Scientist: The target is an Aspergillus protein containing a translation elongation factor IF5A C-terminal domain: MTDDSIYAFRTKLCSELQENDFVFVNGRPCRISSIRVTSLQGECQKVLIEGDDIFSGDRRVQEFLSTDVMDIPVVTMTKFQLRSIQGQHLCLATSDGSERNDVPLPKGALGMRILAAEKSGGGRLIVVQSVMGEEAAVGMEIL

The starting design is a 63-residue minibinder: NKRREELDAQLKDLMNQMLDVMIKMYDVAKAGKEKSKEGKALKKEKDKIRKEYDKVEKEFKAQ

Computed backbone of the complex, before any changes:
Amino acid sequence: MTDDSIYAFRTKLCSELQENDFVFVNGRPCRISSIRVTSLQGECQKVLIEGDDIFSGDRRVQEFLSTDVMDIPVVTMTKFQLRSIQGQHLCLATSDGSERNDVPLPKGALGMRILAAEKSGGGRLIVVQSVMGEEAAVGMEIL
Amino acid sequence: NKRREELDAQLKDLMNQMLDVMIKMYDVAKAGKEKSKEGKALKKEKDKIRKEYDKVEKEFKAQ
Repeated sequence: MTDDSIYAFRTKLCSELQENDFVFVNGRPCRISSIRVTSLQGECQKVLIEGDDIFSGDRRVQEFLSTDVMDIPVVTMTKFQLRSIQGQHLCLATSDGSERNDVPLPKGALGMRILAAEKSGGGRLIVVQSVMGEEAAVGMEIL
Repeated sequence: NKRREELDAQLKDLMNQMLDVMIKMYDVAKAGKEKSKEGKALKKEKDKIRKEYDKVEKEFKAQ
């Protein structure tokens, strides 16, 4: 746990959600990939929401009522300069000049790009996604 | 007025309680235990706090 300013959420009616919005599904922060009305109940609808966990990538599916109050994650993106890679973790420069080494090297194409960039020696900024204190590298920018 | 201030304080307290439960639910879900006894109990607690929040908020808006 870092500090209390990173623990936040918002609310939105289910009927206000759109594809590519963020929403908690079964307690996990997800990007919505599909919203489908599955039945009508008067002025209320049953809505099937499918999303992908923005950290694990796991698909999550949950049914809601269009009138349900949905919990919305606050997704924060912060850029850090890449110093090195130690094992399975990135060593990143914080704004105060110290280093952090608690962000994992991401899997897949991004991880391979970061490894290649670190070996080439040029300056890089790593984009770190944060939700409720959970963090992961999700992008890289060339300086 | 004092009643409006009193209700506002209650809303802030209930929001803090809800955030505390959300943090616990997040940790449980990160561990893959959202459907466990603990996870289900947390969801029920959050729903209870939300109902109370909505009740107090309705009175607040009537001021």

How does it sit?

Colleague: Its first helix lies across the target. Binder Met15, Met18, Leu19, Met22 and Ile23 cover a patch around target Tyr7, Phe9, Phe24 and Met132, followed by binder Tyr26, Ala29 and Lys30. The binder's loop and second helix add salt bridges. All structures and binding effects here are computed, reflecting how a prediction judges the interface, and none is measured.

Scientist: Will the target be bound less tightly after Y26E?

Colleague: Yes, far less tightly, the prediction says. Binder Tyr26 rests against target Phe24, Pro29, Val131, Met132 and Glu134, hydrogen bonding to Glu134 and the Val131 backbone. With glutamate, no reliable pose emerges. Losing the ring and putting a negative charge near target Glu134 probably both hurt.

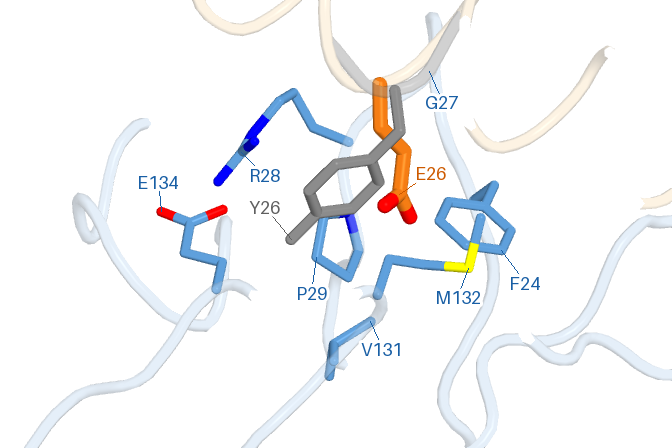
Y26E is overlaid on the earlier pose, with the old side chain gray, the new one orange, and target residues including Phe24 and Glu134 blue. Throughout, dashed lines are the polar contacts of just the one model drawn; only those that persist from model to model count as bonds in the text.

Scientist: Relative to the baseline, is the Y53Q variant a tighter or a looser binder?

Colleague: Neither; predicted affinity is about the same. In the binder's second helix, neither tyrosine nor glutamine keeps a steady hold on the target here. Tyr53 stays.

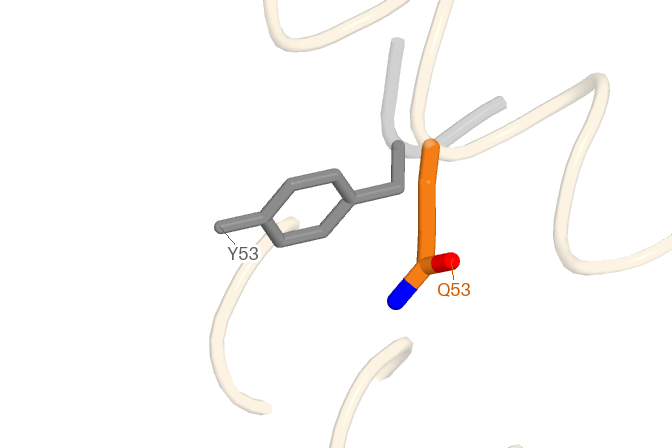
Y53Q is shown, with no target residue close enough to draw.

Scientist: Does K46Q weaken or strengthen binding?

Colleague: It weakens predicted binding. Binder Lys46, in the second helix, forms a salt bridge with target Asp71. Glutamine still hydrogen bonds there, but a neutral partner presumably suits the carboxylate less well. Binder Met22 also loses contact with target Phe24.

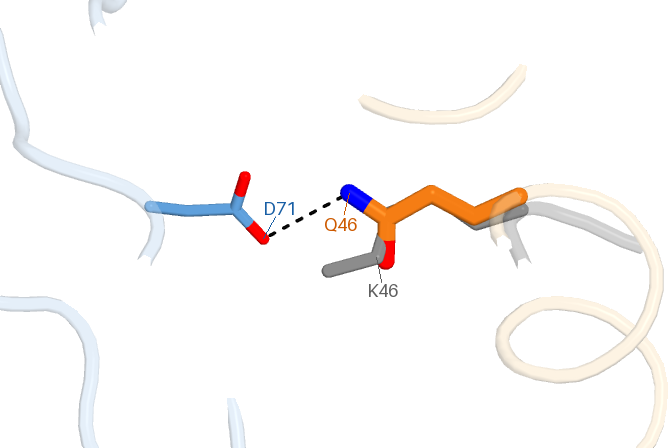
K46Q is shown beside target Asp71.

Scientist: With R50I, one turn along, is binding tightened or loosened?

Colleague: Greatly loosened, by the look of the prediction. Binder Arg50 lies against target Val69 and also pairs with Asp71. Isoleucine has neither its reach nor its charge, which may be why the variant finds no convincing placement.

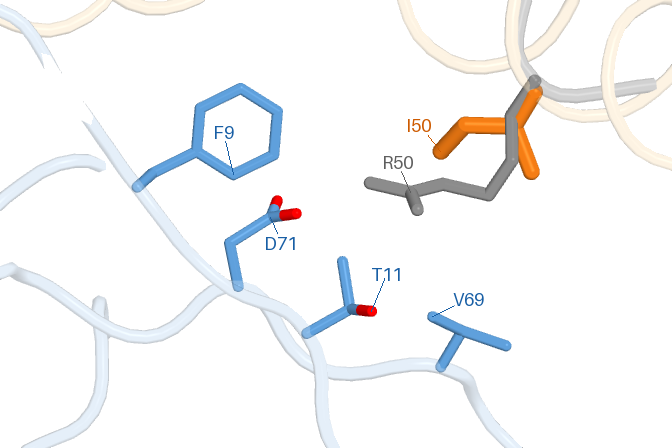
R50I is overlaid on the earlier pose, near target Val69 and Asp71.

Scientist: Does the binder bind better with Y26V?

Colleague: No, it is predicted to bind far worse. Valine only grazes the surface tyrosine covered and cannot supply its hydrogen bonds. Binder Met22 picks up target Met132, but binder Ile23 loses target Tyr7, and binder Arg50 loses its bridge to Asp71. A small hydrophobic side chain seems insufficient.

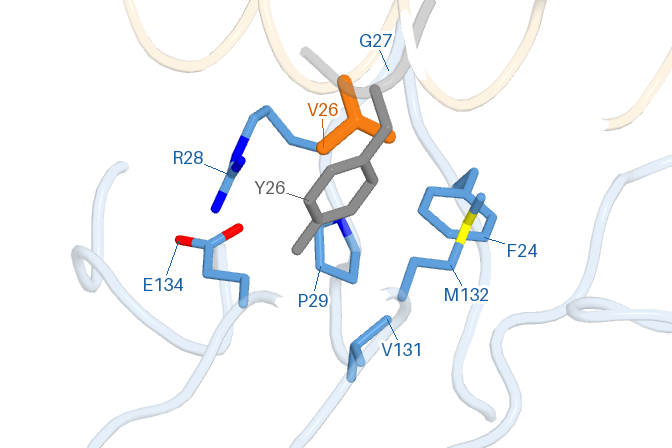
Y26V is shown among target Phe24, Pro29, Met132 and Glu134.

Scientist: Will A29G make the binder hold less tightly?

Colleague: Yes, less tightly, as modelled. Binder Ala29 nestles against target Gly27 and Arg28, whereas glycine merely brushes Arg28. The methyl group probably fills a small space, and glycine also tends to destabilize helices.

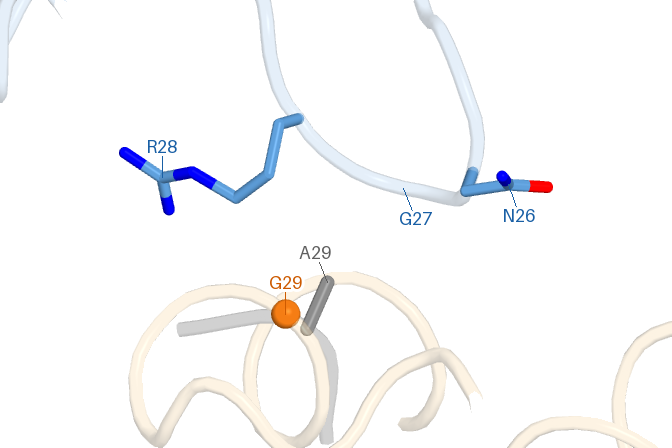
A29G is shown beside target Gly27 and Arg28.

Scientist: Is the D54L variant a tighter or a looser binder?

Colleague: Tighter, by prediction, so it becomes the baseline. Neither aspartate nor leucine at this second-helix position touches the target consistently, so contacts don't explain the gain. Leucine's greater preference for helices could contribute, but that is conjecture.

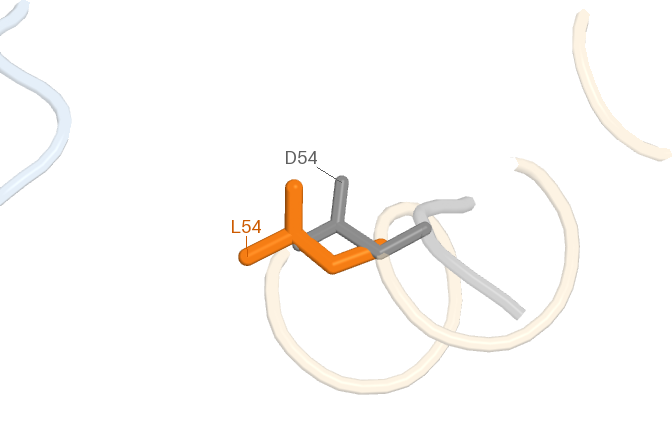
D54L is shown, with no target residue near enough to appear.

Scientist: On that baseline, does M22F weaken or strengthen binding?

Colleague: It weakens it in the prediction. Phenylalanine keeps methionine's contacts with target Phe9, Phe24 and Asp71 and adds Met132. However, binder Met15 and Met18 lose target Phe9, and binder Tyr26 stops packing against target Val131. The rigid ring may displace neighbors that flexible methionine accommodates.

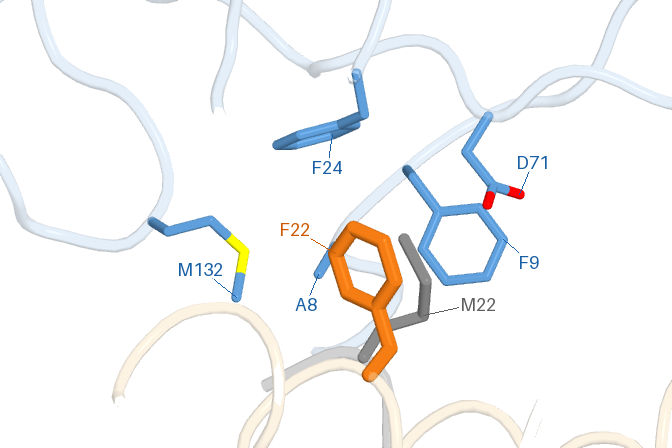
M22F is shown with target Phe9, Phe24, Asp71 and Met132.

Scientist: With E34D, in the binder's loop, is binding tightened or loosened?

Colleague: Seemingly neither, as computed. The shorter aspartate keeps glutamate's salt bridge to target Arg60, so the exact reach appears unimportant. The baseline retains Glu34.

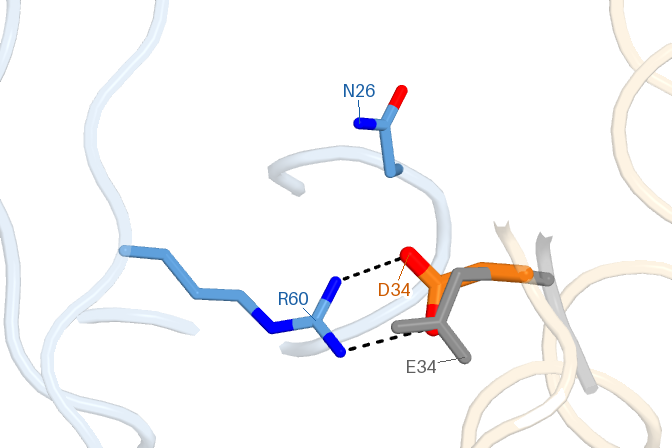
E34D is shown near target Asn26 and Arg60.

Scientist: Does A29F make a better binder?

Colleague: No, a far worse one is predicted. Phenylalanine contacts target Asn26 and Gly27, giving up alanine's contact with Arg28. The helix probably passes too close to the target here to fit a ring comfortably.

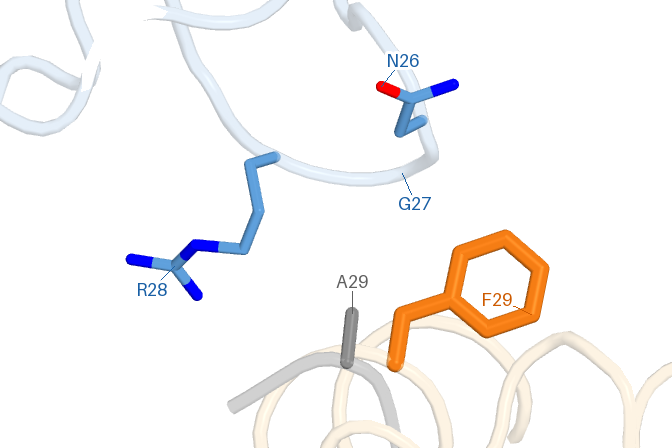
A29F is shown against target Asn26, Gly27 and Arg28.

Scientist: Will the target be held less tightly after K30A?

Colleague: Yes, the expected hold is looser. Binder Lys30 lies against target Glu134, while alanine just skims target Arg28. The long side chain probably supplies useful packing, and its charge may suit the acidic neighbor, although the baseline shows no salt bridge there.

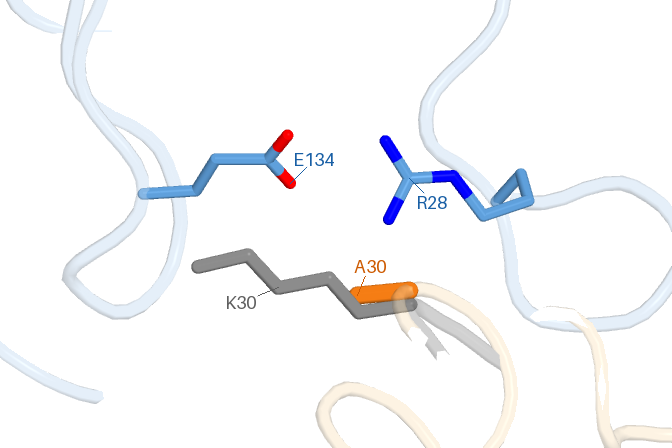
K30A is shown with target Arg28 and Glu134.

Scientist: Is Y26L tighter or looser than the baseline?

Colleague: Much looser, as predicted. Leucine still touches target Pro29, Met132 and Glu134, and its backbone hydrogen bonds to Arg28. Binder Lys30 even gains contact with Arg28 and a salt bridge to Glu134. But target Phe24, Val131 and tyrosine's hydrogen bonds are lost, and binder Ile23 leaves target Tyr7. As with glutamate and valine, the ring and hydroxyl seem hard to replace.

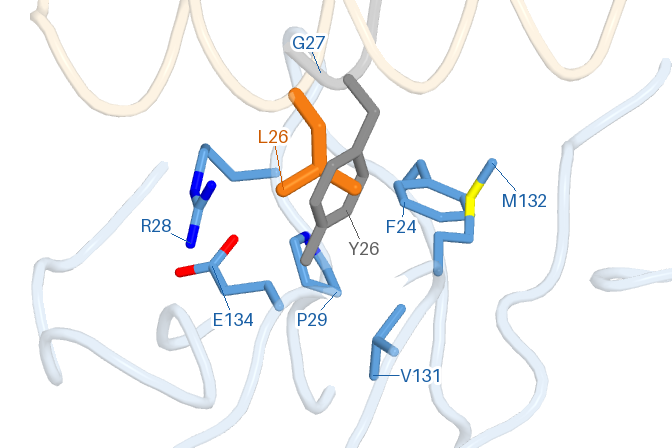
Y26L is shown among target Phe24, Arg28, Pro29, Met132 and Glu134.

Scientist: Does E34I weaken or strengthen binding?

Colleague: Neither; predicted binding is steady. Isoleucine trades the salt bridge with target Arg60 for packing against target Asn26. Either the bridge contributes little or the new contact makes up for it. Glu34 stays.

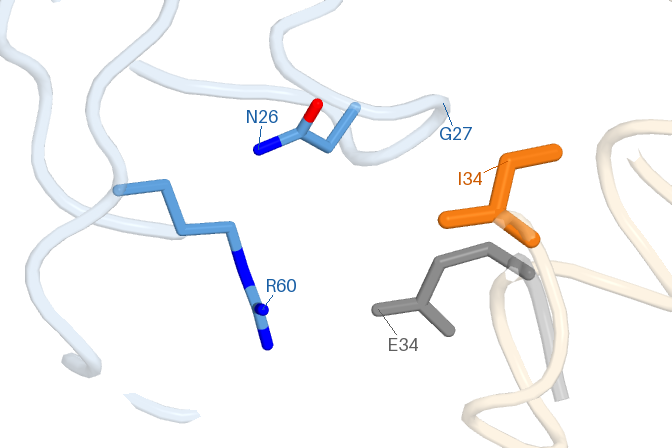
E34I is shown near target Asn26, Gly27 and Arg60.

Scientist: With M15Y, is binding tightened or loosened?

Colleague: Tightened, going by the prediction. Like methionine, tyrosine at this first-helix position packs against target Phe9, but it also hydrogen bonds to that residue's backbone. The added bond plausibly anchors this end of the interface. M15Y joins D54L in the baseline.

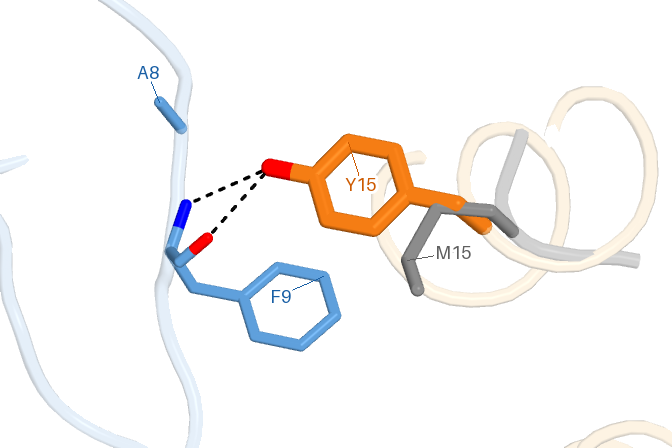
M15Y is shown beside target Ala8 and Phe9.

Scientist: Does the binder bind better with Y15W?

Colleague: No, worse than the tyrosine baseline, as modelled. Tryptophan touches target Phe9 and reaches Thr11, but the backbone hydrogen bond disappears and the binder shifts. That suggests tyrosine's advantage lies in its hydroxyl and fit more than in aromatic bulk.

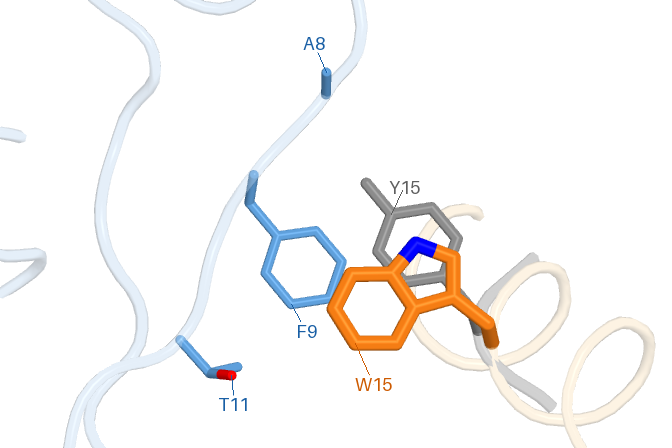
Y15W is shown with target Ala8, Phe9 and Thr11.

Scientist: Will binding be less tight after A29Y?

Colleague: Yes, far less tight in the prediction. Tyrosine makes no lasting target contact where alanine met Gly27 and Arg28. The binder moves, its Leu19 loses target Ala8, and its Glu34 loses target Arg60. As with phenylalanine, crowding is the likely cause.

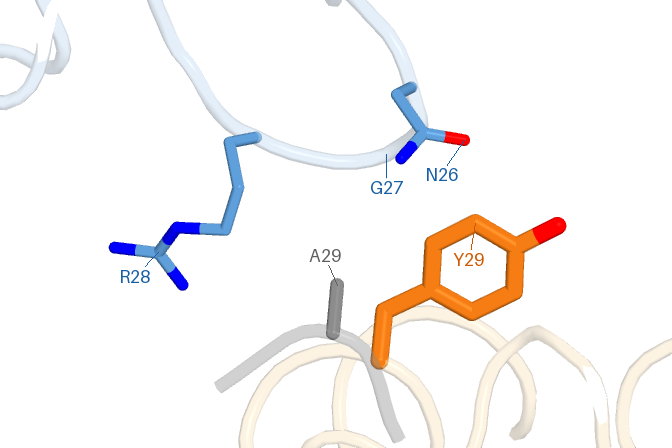
A29Y is shown near target Asn26, Gly27 and Arg28.

Scientist: Which design comes out best overall?

Colleague: The one carrying M15Y+D54L, predicted to bind far better than the start, with a confidently modelled interface: NKRREELDAQLKDLYNQMLDVMIKMYDVAKAGKEKSKEGKALKKEKDKIRKEYLKVEKEFKAQ

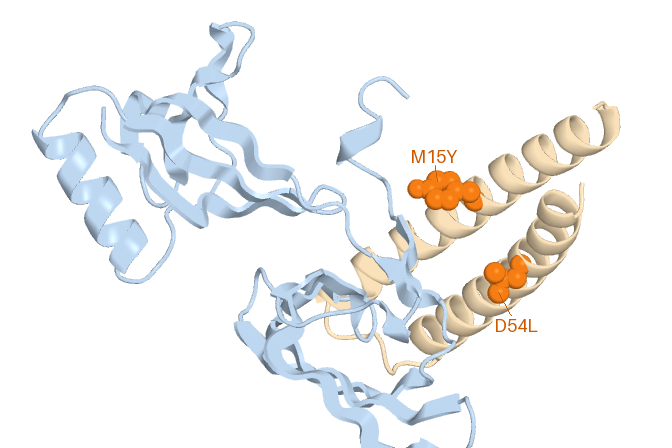
The final complex is shown with the target pale blue, the binder pale orange, and the M15Y and D54L side chains as orange spheres.

Scientist: So what does this target want from a binder?

Colleague: The predictions favor a helix with hydrophobic Met18, Leu19, Met22 and Ile23 covering the patch around target Tyr7, Phe9, Phe24 and Met132, flanked by tyrosines that both pack and hydrogen bond. Binder Tyr15 engages target Phe9, while binder Tyr26 lies against target Phe24 and Pro29 and bonds to Val131 and Glu134.

They also favor a small alanine at binder position 29, a long lysine at 30, and positively charged Lys46 and Arg50 facing target Asp71. Binder Leu54 helps without steady contact, and positions 34 and 53 tolerate the replacements tried.

They argue against an acidic or smaller aliphatic residue at binder position 26, rings or glycine at 29, phenylalanine at 22, tryptophan at 15, trimming Lys30, and removing either positive charge beside target Asp71.